# Interface mutations in a nanobody designed against a MarR family regulator

The starting design was a 122-residue nanobody (VHH) modelled against a largely helical surface of a MarR family transcriptional regulator from Pseudomonadota. All structures and outcomes here are computed predictions, and experiments might show different effects.

Target sequence, possibly one domain of the protein: MPVHYFTDFMMDTAMLQTESSARRNFAIQLGQTTRLWRRVIDRELQPYGLTQAAWLPLLFIARGDAPIHQKALAESLGLDASAVVRVLDNLQKQGVIERREGNDRRFKEIHLTESGIALVNRVELIAAQVRNQALEGVSEQDIQQVSRVIGQVIDNLSQTESRQS

Starting nanobody: EVQLQASGGGLVQAGGSLRLSCAASGSNYIRESMAWYRQSPGKERELVAKSAKYEKFYADSVKGRFTISNDAAKNTVDLQMNSLKPEDTAVYYCNAKIIYPSLFGLYERDVWGQGTQVTVSS

Structure prediction before any mutation:
């Protein structure tokens, strides 16, 4: 083993010995928060027949400022095209979306039906209710401070990803 | 990562016209709305015009004179400014509200472009 690698390893180990428990636990607590929050939302949406695989694409269709077609939706979500096809076919069978001819005749635009709009409104209401429950007793000042901190962490991680890709 | 580039500013005489353009770049997001803001020295930044899915908004001071438009082919949002007045002199900023997927639904973020100077001489 090269001497260079031994030196780097010893420095990394020393960092672990001086690390506070708050720093070590930070990512773990974020992960737990995310899993619990998502599980609560999914449970509340279960009576409507929605999983995250379905309601996330549905919200994207509803919220964008222009009509979207299937390929663009998959790209925007960072999802495999075949997975998006299955979700959209199921939503169409449920009467939640429909495909309409747009300006480009090669591609059909994805639009919400009236029942789809109602379902999106329900999803947004449930998400807000879960947010209010999860943030009960948390001040607006603390929310803003945590948002700033998490924003910085996101920026740092995005920078690391750019250097390694 | 989304970046906005604003252009089209300059010097123009009162009554003249300018067209500002804001180009968006990046991937793995959906744009919810785009807007133009302006800021004169000593004043707070103010909303001038906003384009969203089903509606456009204009500040009262610019209604009838400014038109916001979306060019999907160029991935740009333009502000056509007609009948310009000296009080329209400001640095103009484009803004986009973008959304990303998250485990909780949609993560929203405001992204700002660099300003472009508009100067209207009397």
């Amino acid at each position: 083993m090269p001497v260079h690698y031994f030196t780097d390893f010893m420095m990394d180990t020393a960092m672990l010995q001086t690390e506070s428990s708050a720093r070590r636990n930070f990512a773990i607590q974020l992960g737990q928060t995310t899993r619990l929050w998502r599980r609560v939302i999914d449970r509340e949406l279960q009576p409507y027949g929605l999983t995250q695989a379905a309601w996330l694409p549905l919200l994207f269709i509803a919220r964008g400022d222009a009509p979207i077609h299937q390929k663009a939706l998959a790209e925007s979500l960072g999802l495999d095209a075949s997975a998006v096809v299955r979700v959209l076919d199921n939503l169409q069978k449920q009467g939640v979306i429909e495909r309409r001819e747009g300006n480009d005749r090669r591609f059909k635009e994805i639009h919400l039906t009236e029942s789809g709009i109602a379902l999106v409104n329900r999803v947004e209401l449930i998400a807000a209710q879960v947010r209010n429950q999860a943030l009960e007793g948390v001040s607006e000042q603390d929310i803003q401070q945590v948002s700033r901190v998490i924003g910085q962490v996101i920026d740092n991680l995005s920078q690391t990803e750019s250097r390694q890709s | 990562e989304v970046q906005l580039q604003a252009s089209g500013g300059g010097l123009v005489q009162a009554g003249g016209s300018l067209r500002l353009s804001c180009a968006a770049s990046g991937s793995n997001y959906i744009r919810e709305s785009m807007a133009w803001y302006r800021q004169s020295p000593g004043k707070e930044r103010e909303l001038v015009a906003k384009s969203a899915k089903y509606e456009k908004f204009y500040a009262d001071s610019v209604k009838g004179r400014f038109t916001i438009s979306n060019d999907a082919a160029k991935n740009t949002v333009d502000l056509q400014m007609n009948s310009l007045k000296p009080e329209d002199t400001a640095v103009y900023y484009c803004n986009a509200k973008i959304i990303y997927p998250s485990l909780f639904g949609l993560y929203e973020r405001d992204v700002w472009g660099q300003g472009t100077q508009v100067t209207v001489s009397s």

Numbering is sequential along each chain and follows no antibody scheme. The nanobody's CDR3 laid hydrophobic side chains across the target's helices: P101 against target F60 and L77, L103 against target T34, F104 against target T34 and W37, and L106 among target L56, L59, F60 and R63. Binder I99 also touched target R63, which formed salt bridges with binder E32 and E108.

In CDR1, Y29 and I30 met target S76, while R31 held D65 in a target loop through a salt bridge and a backbone hydrogen bond. K53 of CDR2 hydrogen-bonded to the backbone of target I61 and A62.

## Round 1: Y29F + S33N

Y29F + S33N, both in CDR1, ranked about level with the starting design, which remained the incumbent, or running best. Residue 29 bonded to target S76 through its backbone, so that bond survived removal of the tyrosine hydroxyl. Residue 33 only grazed target D65 in either form.

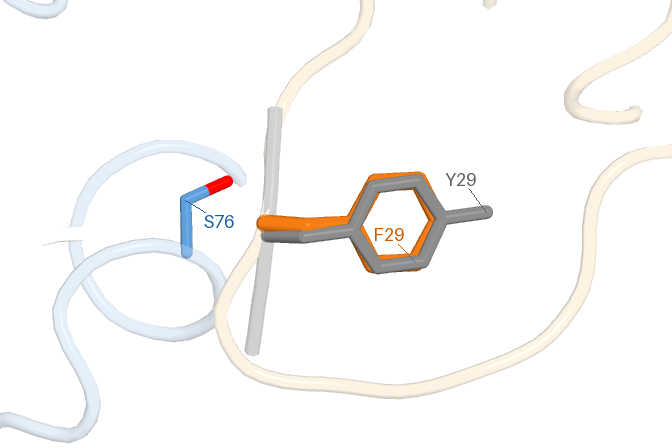
Y29F beside target S76, with the old side chain in gray, the new one in orange and the target residue in blue. These views use one predicted model apiece and draw its polar contacts as dashes; the text counts only contacts that most of the models share.

## Round 2: I30N

I30N in CDR1 ranked better and became the incumbent. Isoleucine had rested against target F60 and S76, whereas asparagine kept only F60. Binder Y29 traded its bond to target S76 for contacts with target P67, I68 and A72, and binder R31 lost its salt bridge. A polar amide may suit this spot beside the target loop, although the mixed contact changes did not establish why.

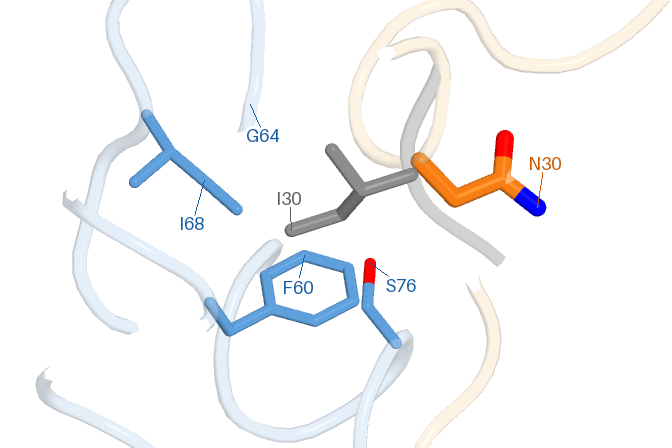
I30N with target F60, G64, I68 and S76.

## Round 3: E32V + L103Y

E32V + L103Y gave a better predicted binder, and both mutations were kept. In CDR1, valine still touched target R63 but could not form the glutamate's salt bridge. In CDR3, Y103 retained the backbone hydrogen bond to target Q52 while losing leucine's contacts with target T34 and R38.

Elsewhere, binder N30 gained a hydrogen bond to the backbone of target F60, and binder R31 recovered its salt bridge with target D65. These polar gains may have outweighed the losses, but neither mutation could be credited alone.

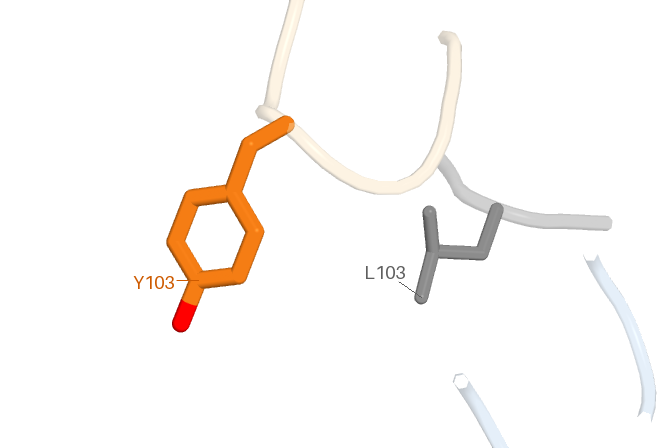
L103Y, with the previous binder laid onto the new pose.

## Round 4: I99A + Y103V

The CDR3 pair I99A + Y103V was predicted to be very harmful and was discarded. Isoleucine had leaned on target F60 and R63, while the short alanine scarcely reached F60. V103 touched target T34 but lacked the backbone bond to target Q52, and binder N30 also lost its hydrogen bond. Reduced hydrophobic coverage of target F60 was one plausible cause.

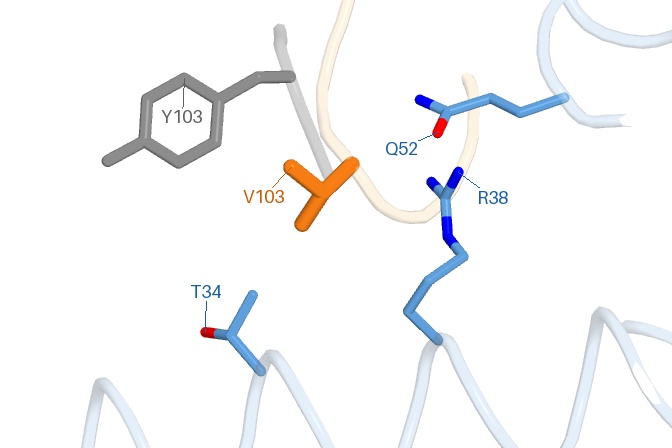
Y103V near target T34, R38 and Q52.

## Round 5: V32L + Y103T + F104L

V32L + Y103T + F104L underperformed the incumbent in silico. L32 in CDR1 preserved the contact with target R63. In CDR3, T103 kept the backbone bond to target Q52 and added target T34, while L104 reached target W37 and R38 as well as T34. Binder L106 lost target L56, which binder P101 picked up. These contacts offered no clear reason for the decline.

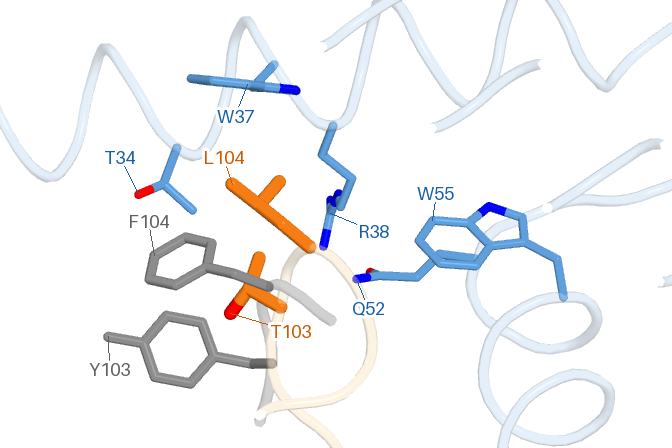
Y103T + F104L with target T34, W37, R38, Q52 and W55.

## Round 6: N28S

With N28S in CDR1, predicted binding was weaker, so asparagine stayed. It had brushed target E75 and S76, and the smaller serine brushed target A66 instead. Binder Y103 gained contact with target R38. Such modest changes left the result unexplained.

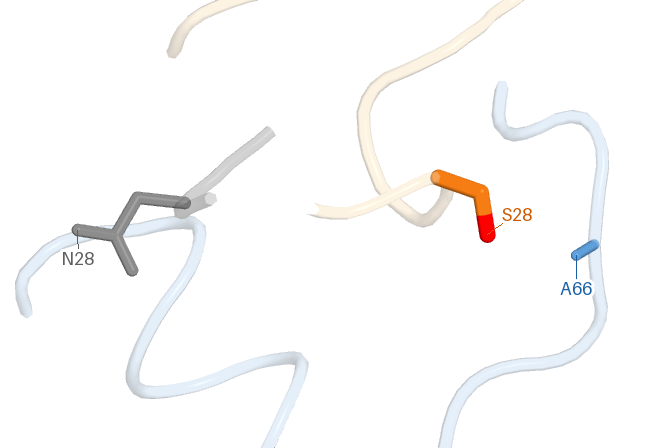
N28S near target A66, with the previous binder laid onto the new pose.

## Round 7: S102Q

S102Q in CDR3 ranked worse and was dropped. Serine had made only glancing contact with target L56, and glutamine did little more with target Q52 and L56. The longer, more flexible side chain found no hydrogen-bond partner on the target, but the contacts showed no specific penalty.

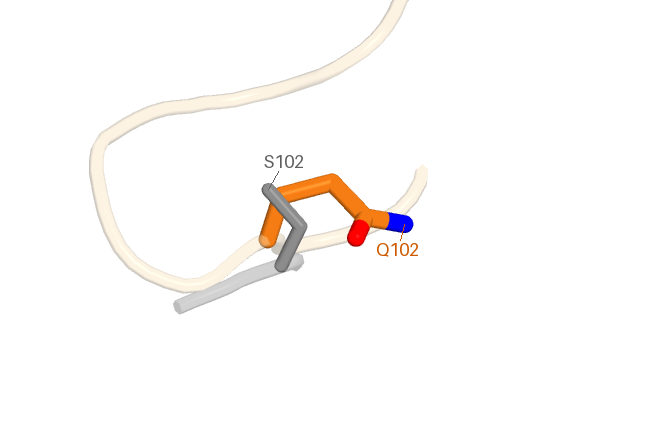
Close-up of S102Q in the binder.

## Round 8: R31F + Y100V + L106W

R31F + Y100V + L106W made a far poorer predicted binder, one that could not be placed reliably on the target. In CDR1, phenylalanine removed the charge that had paired with target D65. In CDR3, Y100 had only skimmed target F60, but L106 had nestled among target L56, L59, F60 and R63, where tryptophan may have been too large. Lost charge, added bulk or both could have been responsible.

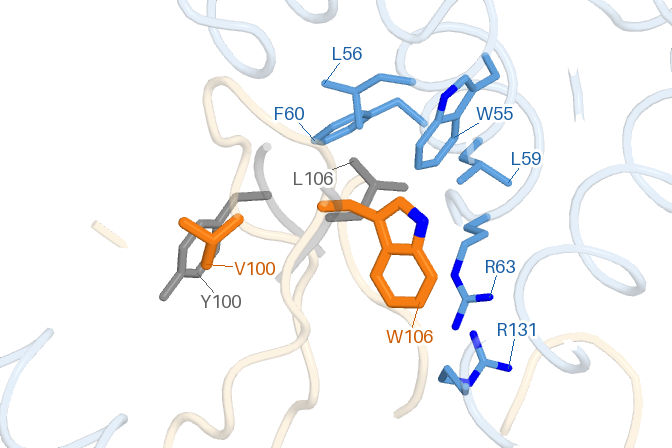
Y100V + L106W with target W55, L56, L59, F60, R63 and R131.

## Round 9: N30V

N30V ranked far worse than the incumbent. Valine at this CDR1 position still lay against target F60, but its hydrocarbon side chain could not hydrogen-bond to that residue's backbone. Binder P101 also lost contact with target S76. Together with asparagine's earlier advantage over isoleucine, this suggested that hydrophobic contact alone served position 30 poorly.

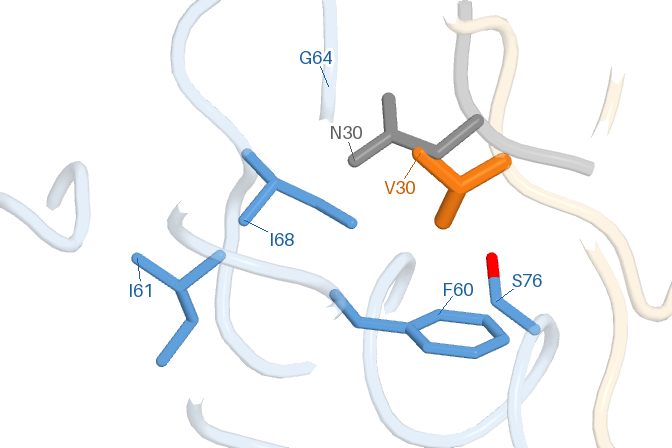
N30V among target F60, I61, G64, I68 and S76.

## Round 10: G105R

G105R in CDR3 was predicted to be severely harmful and yielded no dependable binding geometry. Glycine, which was retained, had sat just within reach of target Q52 and L56. Its sparse contacts did not imply spare room: a long, charged arginine may have crowded the helix or disturbed a backbone turn that glycine adopts easily.

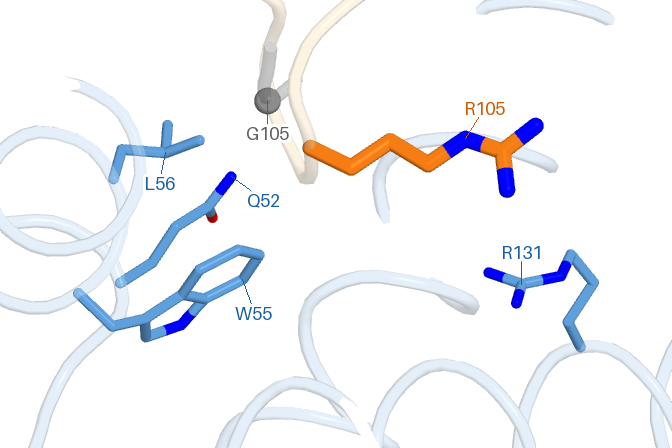
G105R with target Q52, W55, L56 and R131.

## Round 11: L106Y

L106Y underperformed by a wide margin in silico and was rejected. Leucine in CDR3 had fitted against target L56, L59, F60 and R63, while the tyrosine variant's placement was too uncertain to assign contacts. This largely nonpolar patch probably accommodated a branched aliphatic side chain more readily than a large ring, a reading also consistent with the tryptophan variant in round 8.

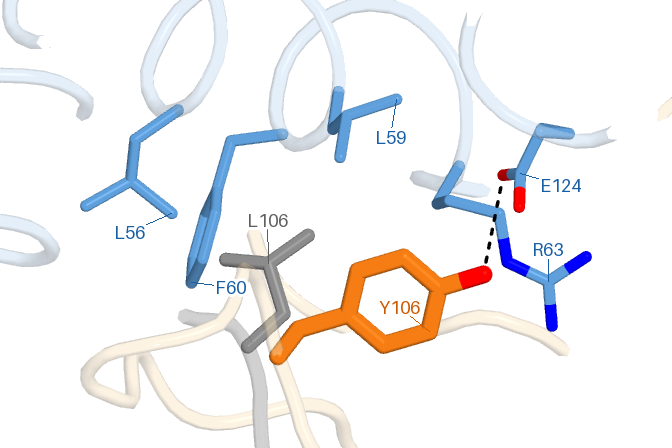
L106Y with target L56, L59, F60, R63 and E124.

## Round 12: Y29N + R31H + I99V

With Y29N + R31H + I99V, predicted binding was much weaker, and the incumbent stood. In CDR1, residue 29 went from light contact with target F60 and S76 to no consistent contact. H31 kept the backbone bond to target D65, but a hydrogen bond replaced arginine's salt bridge and close packing. In CDR3, V99 preserved contact with target F60 and R63. Because histidine is shorter than arginine and mostly neutral, the lost charge pair was a likely contributor, though it was not tested alone.

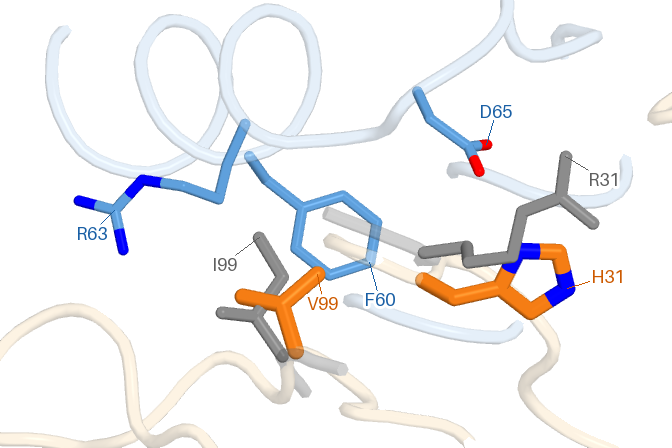
R31H + I99V with target F60, R63 and D65.

## Round 13: F104I

F104I in CDR3 outperformed the incumbent in silico and replaced it. Phenylalanine had engaged only target T34, whereas isoleucine engaged T34, W37 and R38. The neighboring binder Y103 also settled against target R38. The smaller, branched side chain apparently let this part of the loop fit the helix more closely.

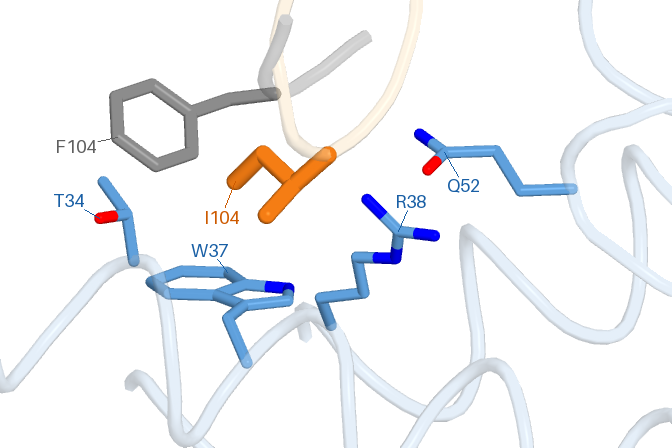
F104I against target T34, W37, R38 and Q52.

## Round 14: I99V + P101A

I99V + P101A, both in CDR3, ranked far worse and were not adopted. V99 kept target F60 and R63. Proline had spanned target L56, F60, S76 and L77, but alanine held only L56 and L77. Binder N30 lost its hydrogen bond, and binder R31 and K53 no longer lay closely against target D65. The proline ring may have supplied both contact surface and a rigidity that steadied the wider interface.

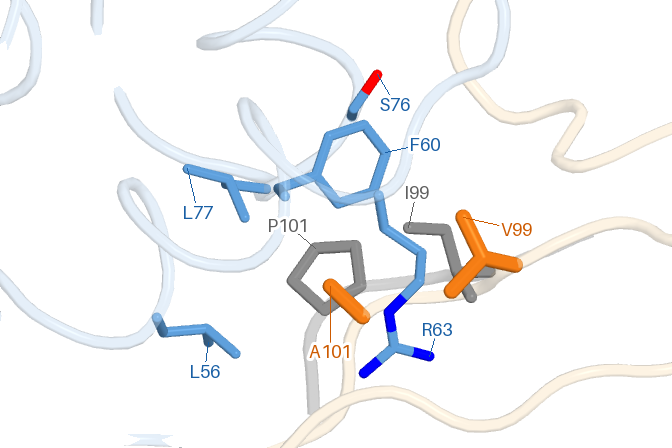
I99V + P101A with target L56, F60, R63, S76 and L77.

## Round 15: I99V + P101A + S102G

I99V + P101A + S102G produced a much poorer predicted binder than the incumbent. V99 again preserved its contacts, but A101 merely grazed target F60, S76 and L77, and G102 was as peripheral as the serine it replaced. The hydrogen bond from binder N30 disappeared again. Removing proline while adding glycine probably made CDR3 more flexible and costlier to hold in place.

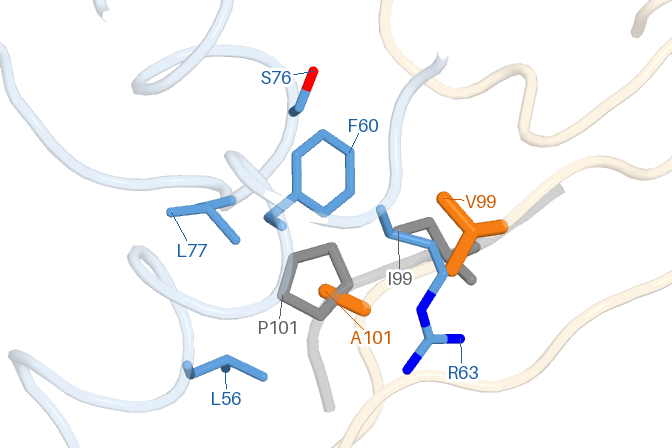
The I99V + P101A mutations of this variant, beside target L56, F60, R63, S76 and L77.

## Round 16: N30Y

N30Y in CDR1 was predicted to be strongly harmful and was set aside. Tyrosine covered more of the target, touching G64 and I68 in addition to F60, but gave up the hydrogen bond to the F60 backbone. Binder K53 switched its bond from the backbone of target A62 to that of I61. Extra surface apparently could not substitute for a compact, well-placed amide.

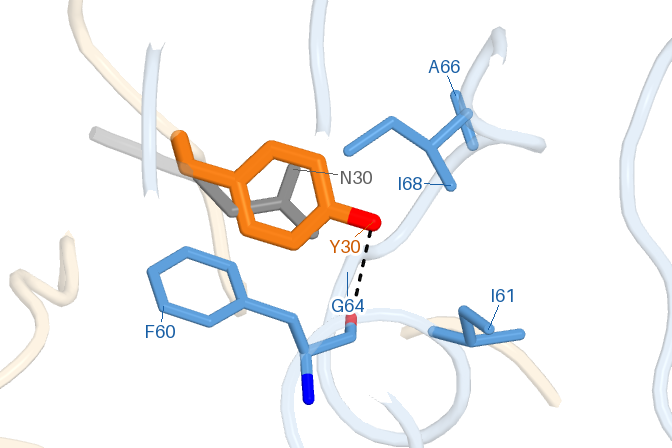
N30Y among target F60, I61, G64, A66 and I68.

## Round 17: N30S + G105R

N30S + G105R underperformed heavily in silico, leaving no trustworthy model of the complex. In CDR1, serine may have been too short to reproduce asparagine's bond to target F60. In CDR3, arginine replaced a glycine lying near target Q52, W55 and L56. G105R alone had already been very harmful in prediction, so the serine's effect could not be judged.

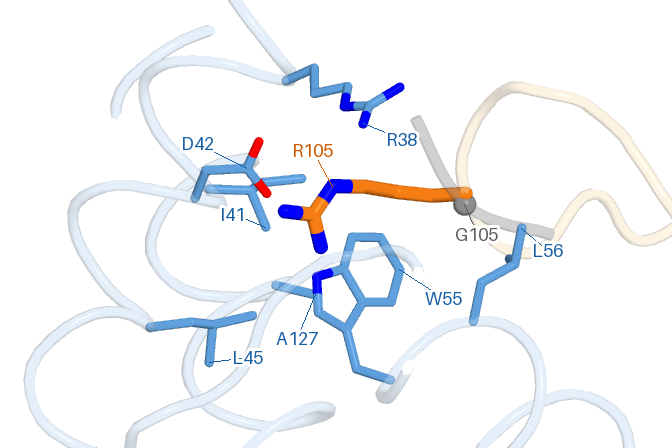
G105R with target R38, I41, D42, L45, W55, L56 and A127, the variant laid onto the earlier design's pose.

## Round 18: N28G + I99V + I104L

N28G + I99V + I104L ranked better and became the incumbent. G28 stayed peripheral in CDR1, lightly touching target F60 and S76 in place of E75 and S76. In CDR3, V99 retained target F60 and R63, L104 retained target T34, W37 and R38, and L106 lost target L56. The contacts did not account for the gain, and no single mutation could claim it. Valine at 99 was evidently tolerable here, which pointed toward its companion mutations in rounds 12, 14 and 15.

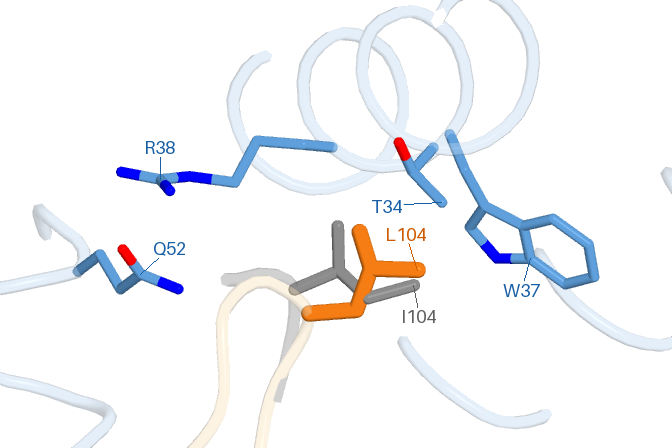
I104L against target T34, W37, R38 and Q52.

## Final design: N28G + I30N + E32V + I99V + L103Y + F104L

The round 18 design was the best overall. It ranked far better than the start, and its interface was predicted with confidence.

Final nanobody: EVQLQASGGGLVQAGGSLRLSCAASGSGYNRVSMAWYRQSPGKERELVAKSAKYEKFYADSVKGRFTISNDAAKNTVDLQMNSLKPEDTAVYYCNAKIVYPSYLGLYERDVWGQGTQVTVSS

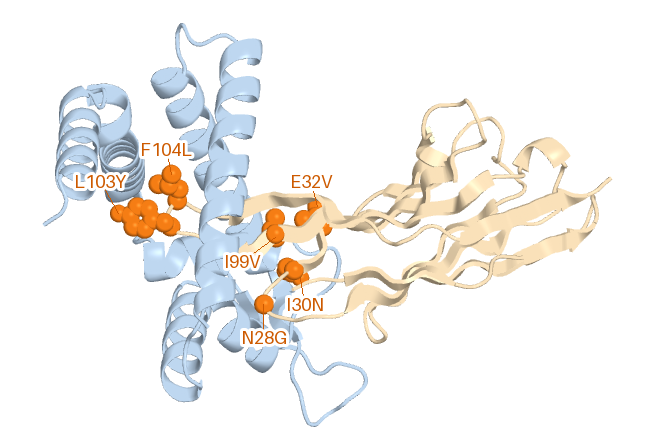
The whole final complex, with the target in pale blue, the binder in pale orange and side chains that differ from the start as orange spheres.

Around the target loop, the predictions favored precise polar contacts. Binder N30 bonded to the backbone of target F60 and outranked isoleucine, valine and tyrosine. Binder R31 paired its positive charge with target D65, supported by K53 and framework N70, although its replacements were tested only in combinations. Binder E108 maintained a salt bridge with target R63, while the one from binder E32 appeared dispensable.

On the helices, the predictions favored moderately sized nonpolar side chains in CDR3: valine or isoleucine at 99 against target F60 and R63, proline at 101 across target L56, F60, S76 and L77, leucine or isoleucine at 104 against target T34, W37 and R38, and leucine at 106 against target L59, F60 and R63. Binder Y103 added backbone hydrogen bonds to target R38 and Q52, but a need for tyrosine itself was not established.

The predictions argued most directly against hydrophobic replacements at binder position 30, arginine in place of G105 and a large aromatic ring at 106, and less strongly against serine at 28 and glutamine at 102. Combined mutations also cautioned against alanine at 99 or 101 and against removing the charge at 31.